The target was subunit 4 of the rat COP9 signalosome, represented by this sequence: MAAAVRQDLAQLMNSSGSHKDLAGKYRQILEKAIQLSGTEQLEALKAFVEAMVNENVSLVISRQLLTDFCTHLPNLPDSTAKEVYHFTLEKVQPRVISFEEQVASIRQRLASIYEKEEDWRNAAQVLVGIPLETGQKYSKHCT

The starting binder was a nanobody of 113 residues: EVQLVESGGGVVQPGGSLRLSCVASRIDVSLWVGAWYRQTPGNQRDWLATIYPDDNKVYADSVKGRFTVSRDNAKNTVYLQMNSLRPEDTALYYCRDYINNYWGQGTLVTVSS

Structure prediction before any mutation:
Amino acid sequence: MAAAVRQDLAQLMNSSGSHKDLAGKYRQILEKAIQLSGTEQLEALKAFVEAMVNENVSLVISRQLLTDFCTHLPNLPDSTAKEVYHFTLEKVQPRVISFEEQVASIRQRLASIYEKEEDWRNAAQVLVGIPLETGQKYSKHCT
Amino acid sequence: EVQLVESGGGVVQPGGSLRLSCVASRIDVSLWVGAWYRQTPGNQRDWLATIYPDDNKVYADSVKGRFTVSRDNAKNTVYLQMNSLRPEDTALYYCRDYINNYWGQGTLVTVSS
């Protein structure tokens, strides 16, 4: 249930431990969220993203778990993946410099979904958001 | 092309053990986020376990304590050790590469008297 995922995240965010131990516990919660379906899956994944960008979670953990998050997204229906990716891009925006690699990966994967749908306008738009300085490493802009 | 080949399935009595193997080609399992699933006829595939490159492992509640996932990088192989097997564990078992979303062909496990 999405509510159980939110409760687990809240409890873990108040926990202490090594980064490795905490990352393992977050991975367990991430897998629970991925194995849900429909609206419950979407709600649980959004809650997970909100937890990862919360200032109470160390940046080392947040980067690792957002990377793990992106590796799990092929397990989702494309419509759910698009909504979750857009939500993630919105939530990381205040700290986008801290997540440059994850943001670039998310934008590329989101663009691939739009390309599969032959939605070339949205495919191009999601890639444009890559910051210029970092985007020289990750950019696929058509010019 | 990534290719995943499961083996080690067979017929075993309740309470017995089996070790399944998933041999990967064209992908280095040391970098892998790999998973085991199982499927009974007419049902969706059920997730069992995931192993990460840093050797962190997560399990479904239904198998925690009985099943163990592991990796042997020298053999480019991921294993599922299944202990205390029950008739309900009878299924086709698959390994999965989460990064590239590839599935193996499956190996059949039958738990019966």

Residues are numbered sequentially along each chain, without an antibody numbering scheme. All structures were computed, and each effect was inferred by comparing predicted interfaces, with nothing measured.

The site was a helical surface formed by two stretches of the target, Lys20 to Gln35 and Gln64 to Asn75. The nanobody's second complementarity-determining region (CDR2) lay mainly against the first stretch, with Thr50 hydrogen-bonded to target Glu31, Asp54 and Asn56 engaging Arg27, and Tyr52 reaching across to Asp68 and His72. Framework residue Trp47 rested on target Glu31 and Gln35, while CDR3 lay mostly beside His72 to Asn75.

Histidine in place of Tyr98, in CDR3, was expected to weaken binding. The tyrosine had formed a hydrogen bond with target Glu31 and rested against His72 and Asn75, whereas histidine only grazed these residues and their neighbors. The smaller, more polar ring probably covered this patch less well. Tyr98 was retained.

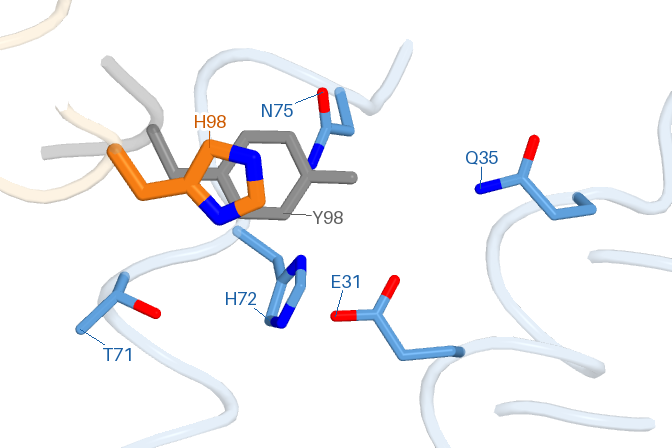
Histidine in place of Tyr98 near target Glu31, Gln35, Thr71, His72 and Asn75, with the old side chain gray, the new one orange and target residues blue. Here and below, any dashes link polar atoms that lie close in one sampled model; some don't hold up in repeat predictions, and the text doesn't count them.

The mutant with tryptophan in place of Tyr59, in CDR2, was compared with the starting design, and its predicted binding was about the same. Both residues hydrogen-bonded to target Gln28 through their backbone, a contact that need not depend on which ring is attached. The replacement was not adopted.

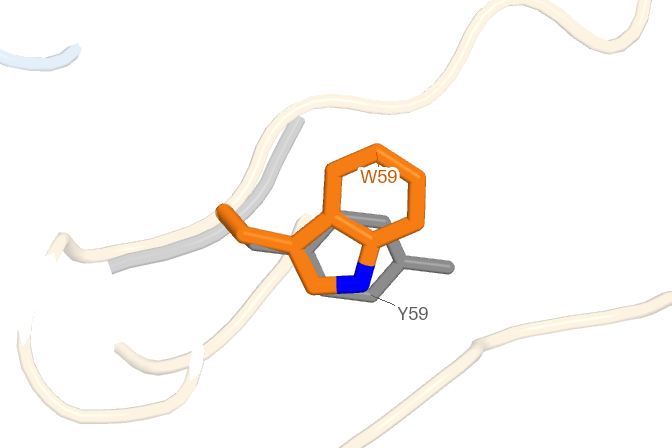
Tryptophan in place of Tyr59, with no target residue near enough to be drawn.

Taken on its own, threonine in place of Ile99, in CDR3, appeared to favor binding in the model. Isoleucine had made no consistent contact with the target, and threonine merely brushed target Thr71. A smaller, more polar side chain may have suited this edge of the interface, but so faint a contact did not explain the gain. This mutant became the best design so far.

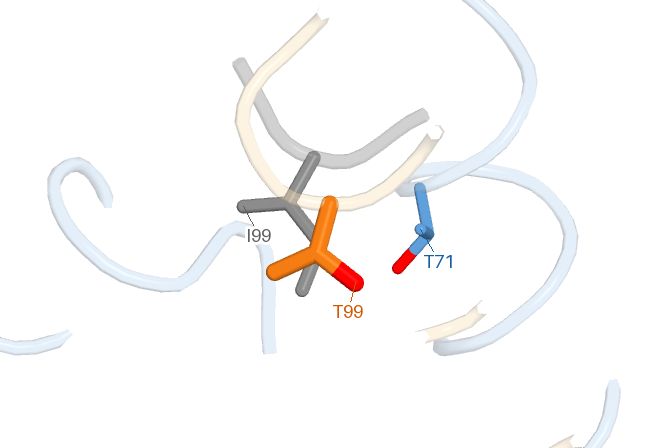
Threonine in place of Ile99, beside target Thr71.

A mutant combining serine in place of Asn56, tryptophan in place of Arg96 and glutamate in place of Thr99 showed a large loss in predicted affinity. Previously, Asn56 had hydrogen-bonded to target Arg27, and Arg96 had both hydrogen-bonded to and lain against target Asn75. The mutant could not be placed reliably on the target. Lost polar contacts or added negative charge might have contributed, but no single replacement could be blamed, and all three were dropped.

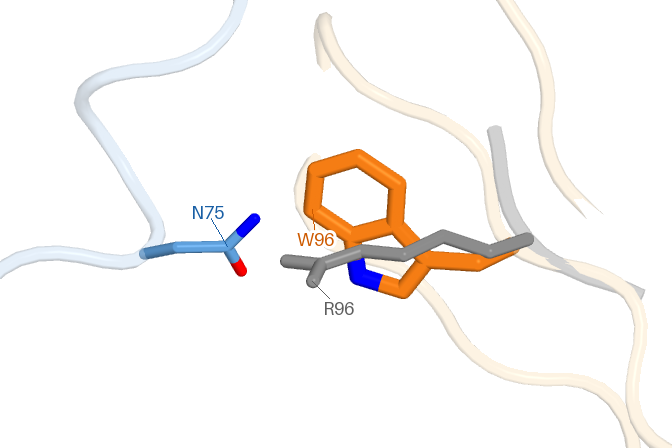
Tryptophan in place of Arg96 near target Asn75, with the mutant laid onto the earlier design's pose.

Introducing tyrosine in place of Thr50, in CDR2, sharply lowered predicted binding. Threonine had hydrogen-bonded to target Glu31, and without it the model found no dependable binding orientation. Tyrosine also carries a hydroxyl, but at the end of a bulky ring, which probably could not fit where the short side chain had. Thr50 stayed.

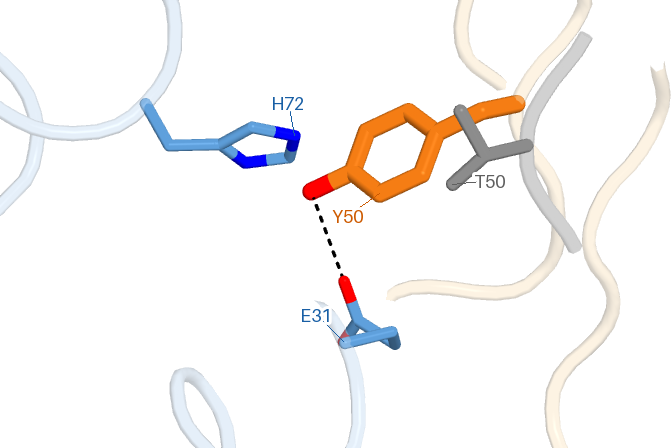
Tyrosine in place of Thr50, near target Glu31 and His72.

Applied to the best design so far, isoleucine in place of Val33, in CDR1, was predicted to be roughly neutral. Valine had rested on target Thr71, and isoleucine reached Asp68 as well. An extra nonpolar carbon presumably offered little to a charged carboxylate, and valine was kept.

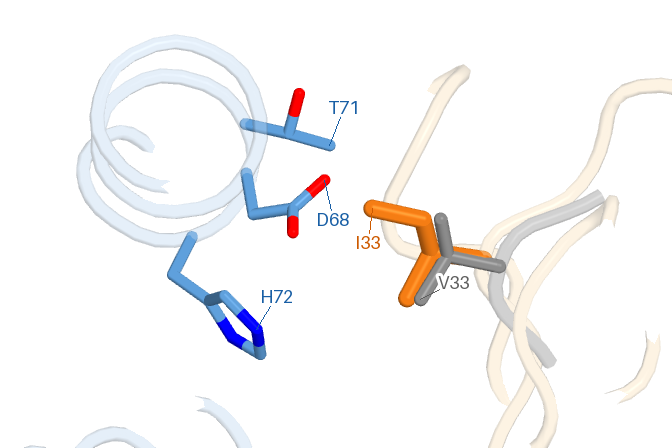
Isoleucine in place of Val33, near target Asp68, Thr71 and His72.

Together, glutamine in place of Asn56, glutamine in place of Lys57 and isoleucine in place of Tyr98 were expected to improve binding. The longer Gln56 kept the hydrogen bond to target Arg27, lay against Gly24 and hydrogen-bonded to the backbone of Lys20 and Gly24. Position 57 made no lasting contact before or after. Ile98 gave up the tyrosine's bond to target Glu31 but packed against Thr71 and His72, while binder Tyr52 gained a hydrogen bond to Glu31 and Val58 came to rest against it.

The gain could not be assigned to any one replacement. Read alongside the histidine mutant, however, it suggested that nonpolar contact with His72 mattered more at position 98 than a bond to Glu31. All three replacements were carried forward.

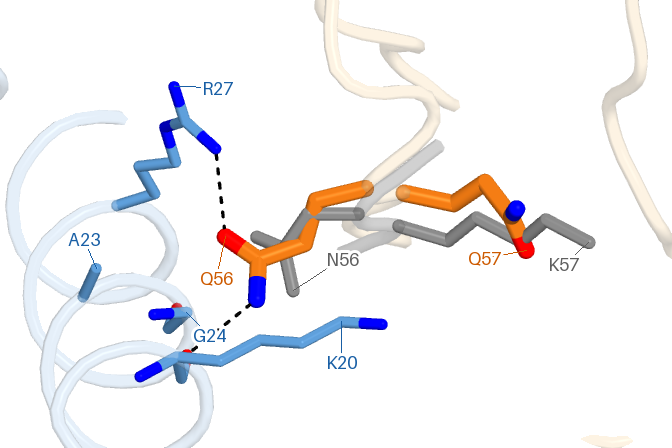
Glutamines in place of Asn56 and Lys57, near target Lys20, Ala23, Gly24 and Arg27.

The mutant with methionine in place of Val58, in CDR2, was set against this new best design, and its predicted binding was judged much worse. Methionine touched the same target residues as valine, namely Arg27, Gln28 and Glu31. Nearby, binder Gln56 lost its bond to the Lys20 backbone and leaned on Arg27. The longer, flexible side chain may have disturbed the seating of the loop, although these modest shifts hardly accounted for so large a loss. Val58 was retained.

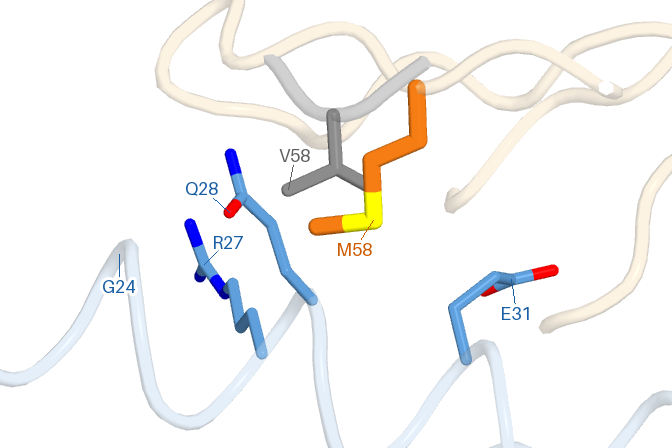
Methionine in place of Val58, near target Gly24, Arg27, Gln28 and Glu31.

As a lone change, leucine in place of Tyr52, in CDR2, appeared strongly unfavorable to computed binding. Tyrosine had joined both stretches of the site, lying against target Arg27 and Asp68 and hydrogen-bonding to Glu31 and His72. With leucine, no trustworthy complex emerged. Its shorter side chain has neither a flat ring nor a hydroxyl, so hydrophobicity alone seemed insufficient, and tyrosine stayed.

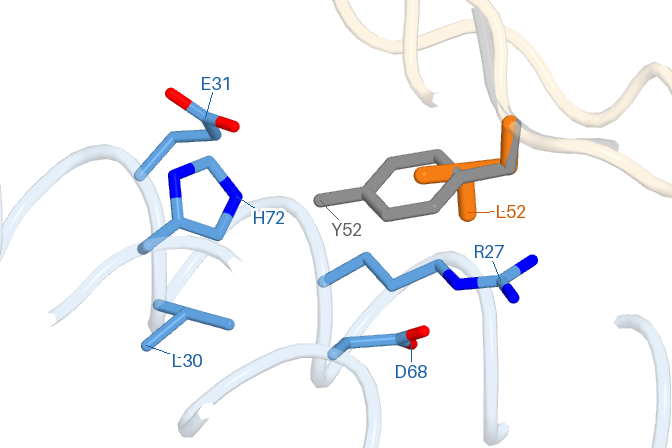
Leucine in place of Tyr52, laid onto the earlier design's pose near target Arg27, Leu30, Glu31, Asp68 and His72.

The mutant carrying glutamate in place of Tyr52 gave a large drop in predicted affinity. Its position on the target was uncertain. Although glutamate might in principle pair with target Arg27, it would lose the ring's packing and bring negative charge close to Glu31 and Asp68. It was not kept.

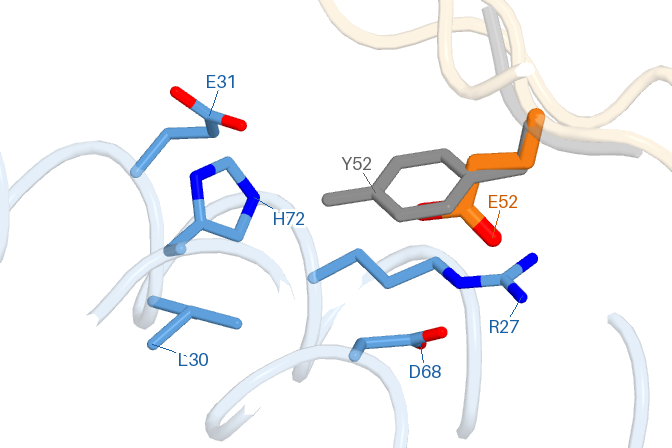
Glutamate in place of Tyr52, laid onto the earlier design's pose near target Arg27, Leu30, Glu31, Asp68 and His72.

Introducing aspartate in place of Tyr52 greatly reduced modelled binding. Again no reliable arrangement was found. Aspartate has the charge of glutamate with less reach, and since uncharged leucine had also fared poorly, the likeliest common cause was loss of the tyrosine's shape and hydroxyl. The best design so far was unchanged.

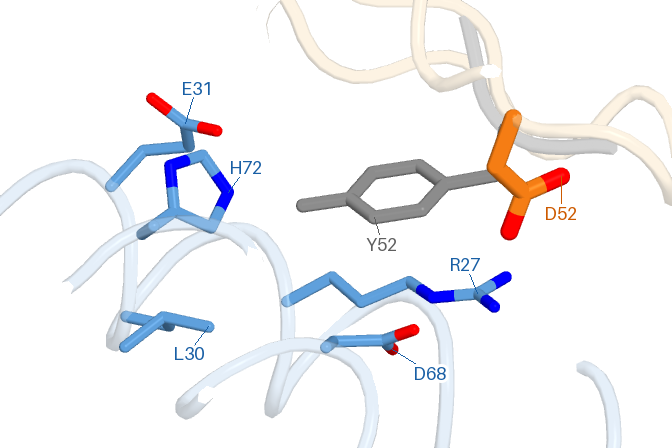
Aspartate in place of Tyr52, laid onto the earlier design's pose near target Arg27, Leu30, Glu31, Asp68 and His72.

Applied together, arginine in place of Tyr52, isoleucine in place of Val58 and histidine in place of Tyr59 were predicted to be highly detrimental. These CDR2 positions had supplied contacts across the site, including those to target Arg27, Gln28 and Glu31, and the mutant had no well-defined placement. Removing Tyr52 was a plausible cause, given the single mutants, but the effect of arginine was not isolated. None of the three was adopted.

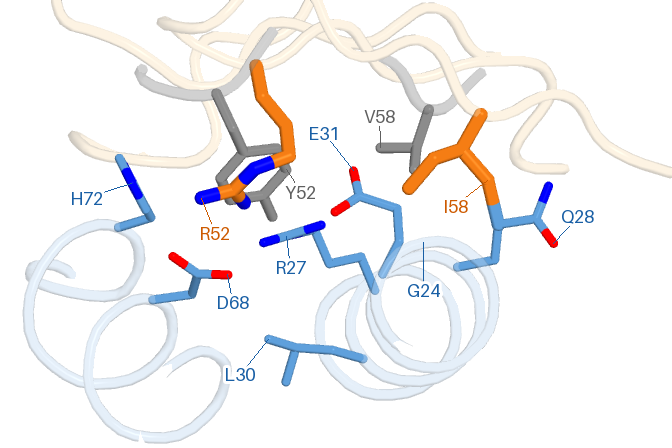
Arginine in place of Tyr52 and isoleucine in place of Val58, near target Gly24, Arg27, Gln28, Leu30, Glu31, Asp68 and His72.

Tyrosine in place of Val33, in CDR1, was expected to strengthen binding. It kept valine's contact with target Thr71 and both packed against and hydrogen-bonded to Asp68. Isoleucine had reached Asp68 without benefit, which suggested that the ring and a hydroxyl able to donate to the carboxylate made the difference.

Contacts also shifted elsewhere and may have contributed. In the binder's framework, Arg45 and Trp47 gained backbone hydrogen bonds to target Gln35, and Asp61 bonded to Gln28. Meanwhile Trp47 ceased to pack on Gln35, Tyr52 lost its bond to His72, and Val58 lost contact with Glu31. Tyr33 was carried forward.

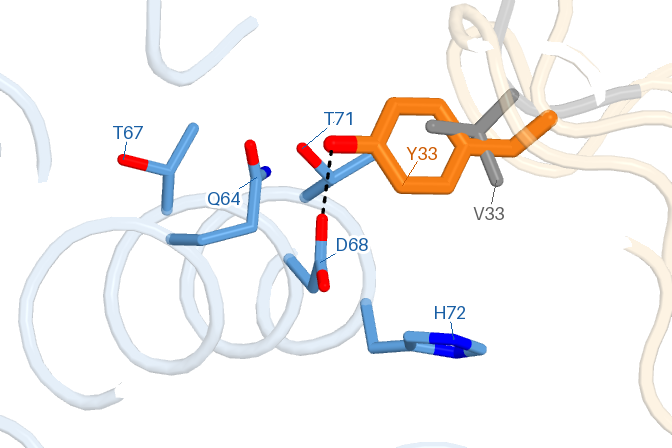
Tyrosine in place of Val33, near target Gln64, Thr67, Asp68, Thr71 and His72.

The mutant with alanine in place of Asp54, in CDR2, was compared with the best design so far, and its computed binding was far poorer. Aspartate had formed a salt bridge with target Arg27, which a methyl group cannot do, and the mutant could not be positioned with confidence. The charge pair probably helped anchor the loop. Asp54 was kept.

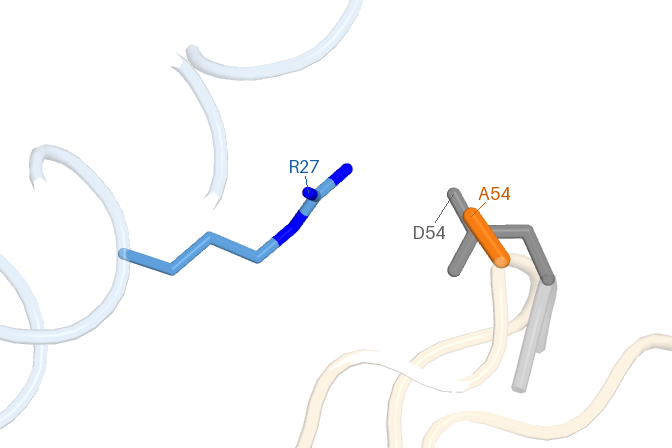
Alanine in place of Asp54, beside target Arg27.

Taken on its own, asparagine in place of Gln56, restoring the original CDR2 residue, appeared roughly neutral for predicted binding. The shorter amide lost the bonds to the backbone of target Lys20 and Gly24 but preserved the one to Arg27. Those backbone bonds therefore seemed to add little, at least in this background, which cautioned against crediting Gln56 for the earlier three-residue gain. Glutamine remained.

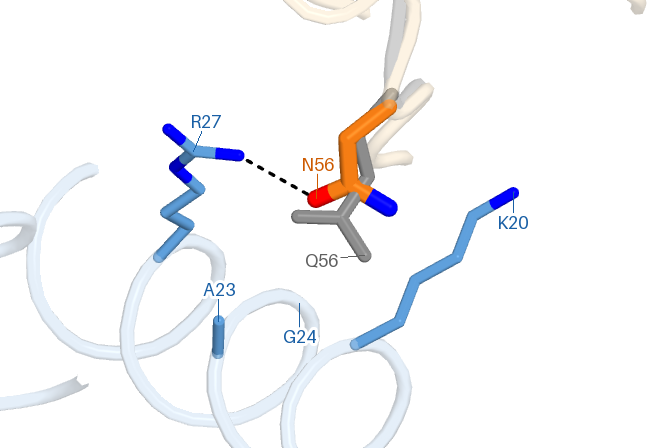
Asparagine in place of Gln56, near target Lys20, Ala23, Gly24 and Arg27.

The best design overall carried Tyr33, Gln56, Gln57, Ile98 and Thr99. Its interface was modelled with confidence, and its predicted binding was far better than that of the starting nanobody.

Its sequence was: EVQLVESGGGVVQPGGSLRLSCVASRIDVSLWYGAWYRQTPGNQRDWLATIYPDDQQVYADSVKGRFTVSRDNAKNTVYLQMNSLRPEDTALYYCRDITNNYWGQGTLVTVSS

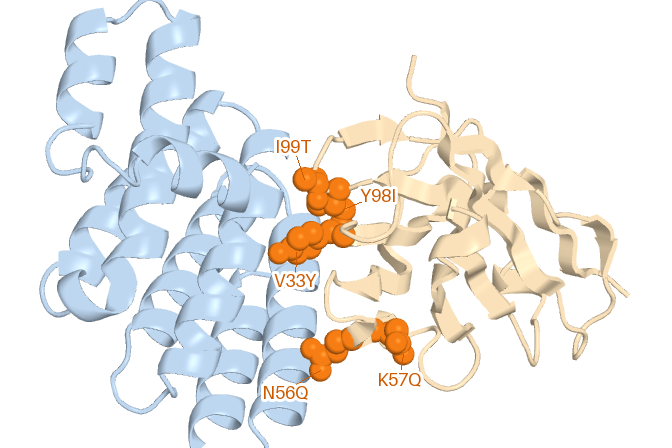
The final complex, with the target pale blue, the binder pale orange and the side chains that differ from the start shown as orange spheres.

For this target, the predictions favored a CDR2 closely fitted to Arg27 and Glu31. The binder's key side chains were a small hydroxyl at position 50 for Glu31, tyrosine at 52 spanning Arg27, Glu31 and Asp68, a carboxylate at 54 for Arg27, and compact valine at 58. Either amide served at 56, and either tyrosine or tryptophan at 59, where the backbone made the contact. Along the second stretch, the predictions favored tyrosine at 33 to engage target Asp68 and Thr71, threonine at 99 beside Thr71, and probably a largely nonpolar side chain at 98 against His72. They disfavored a bulky ring at 50, leucine or an acidic residue at 52, loss of the carboxylate at 54, methionine at 58 and histidine at 98.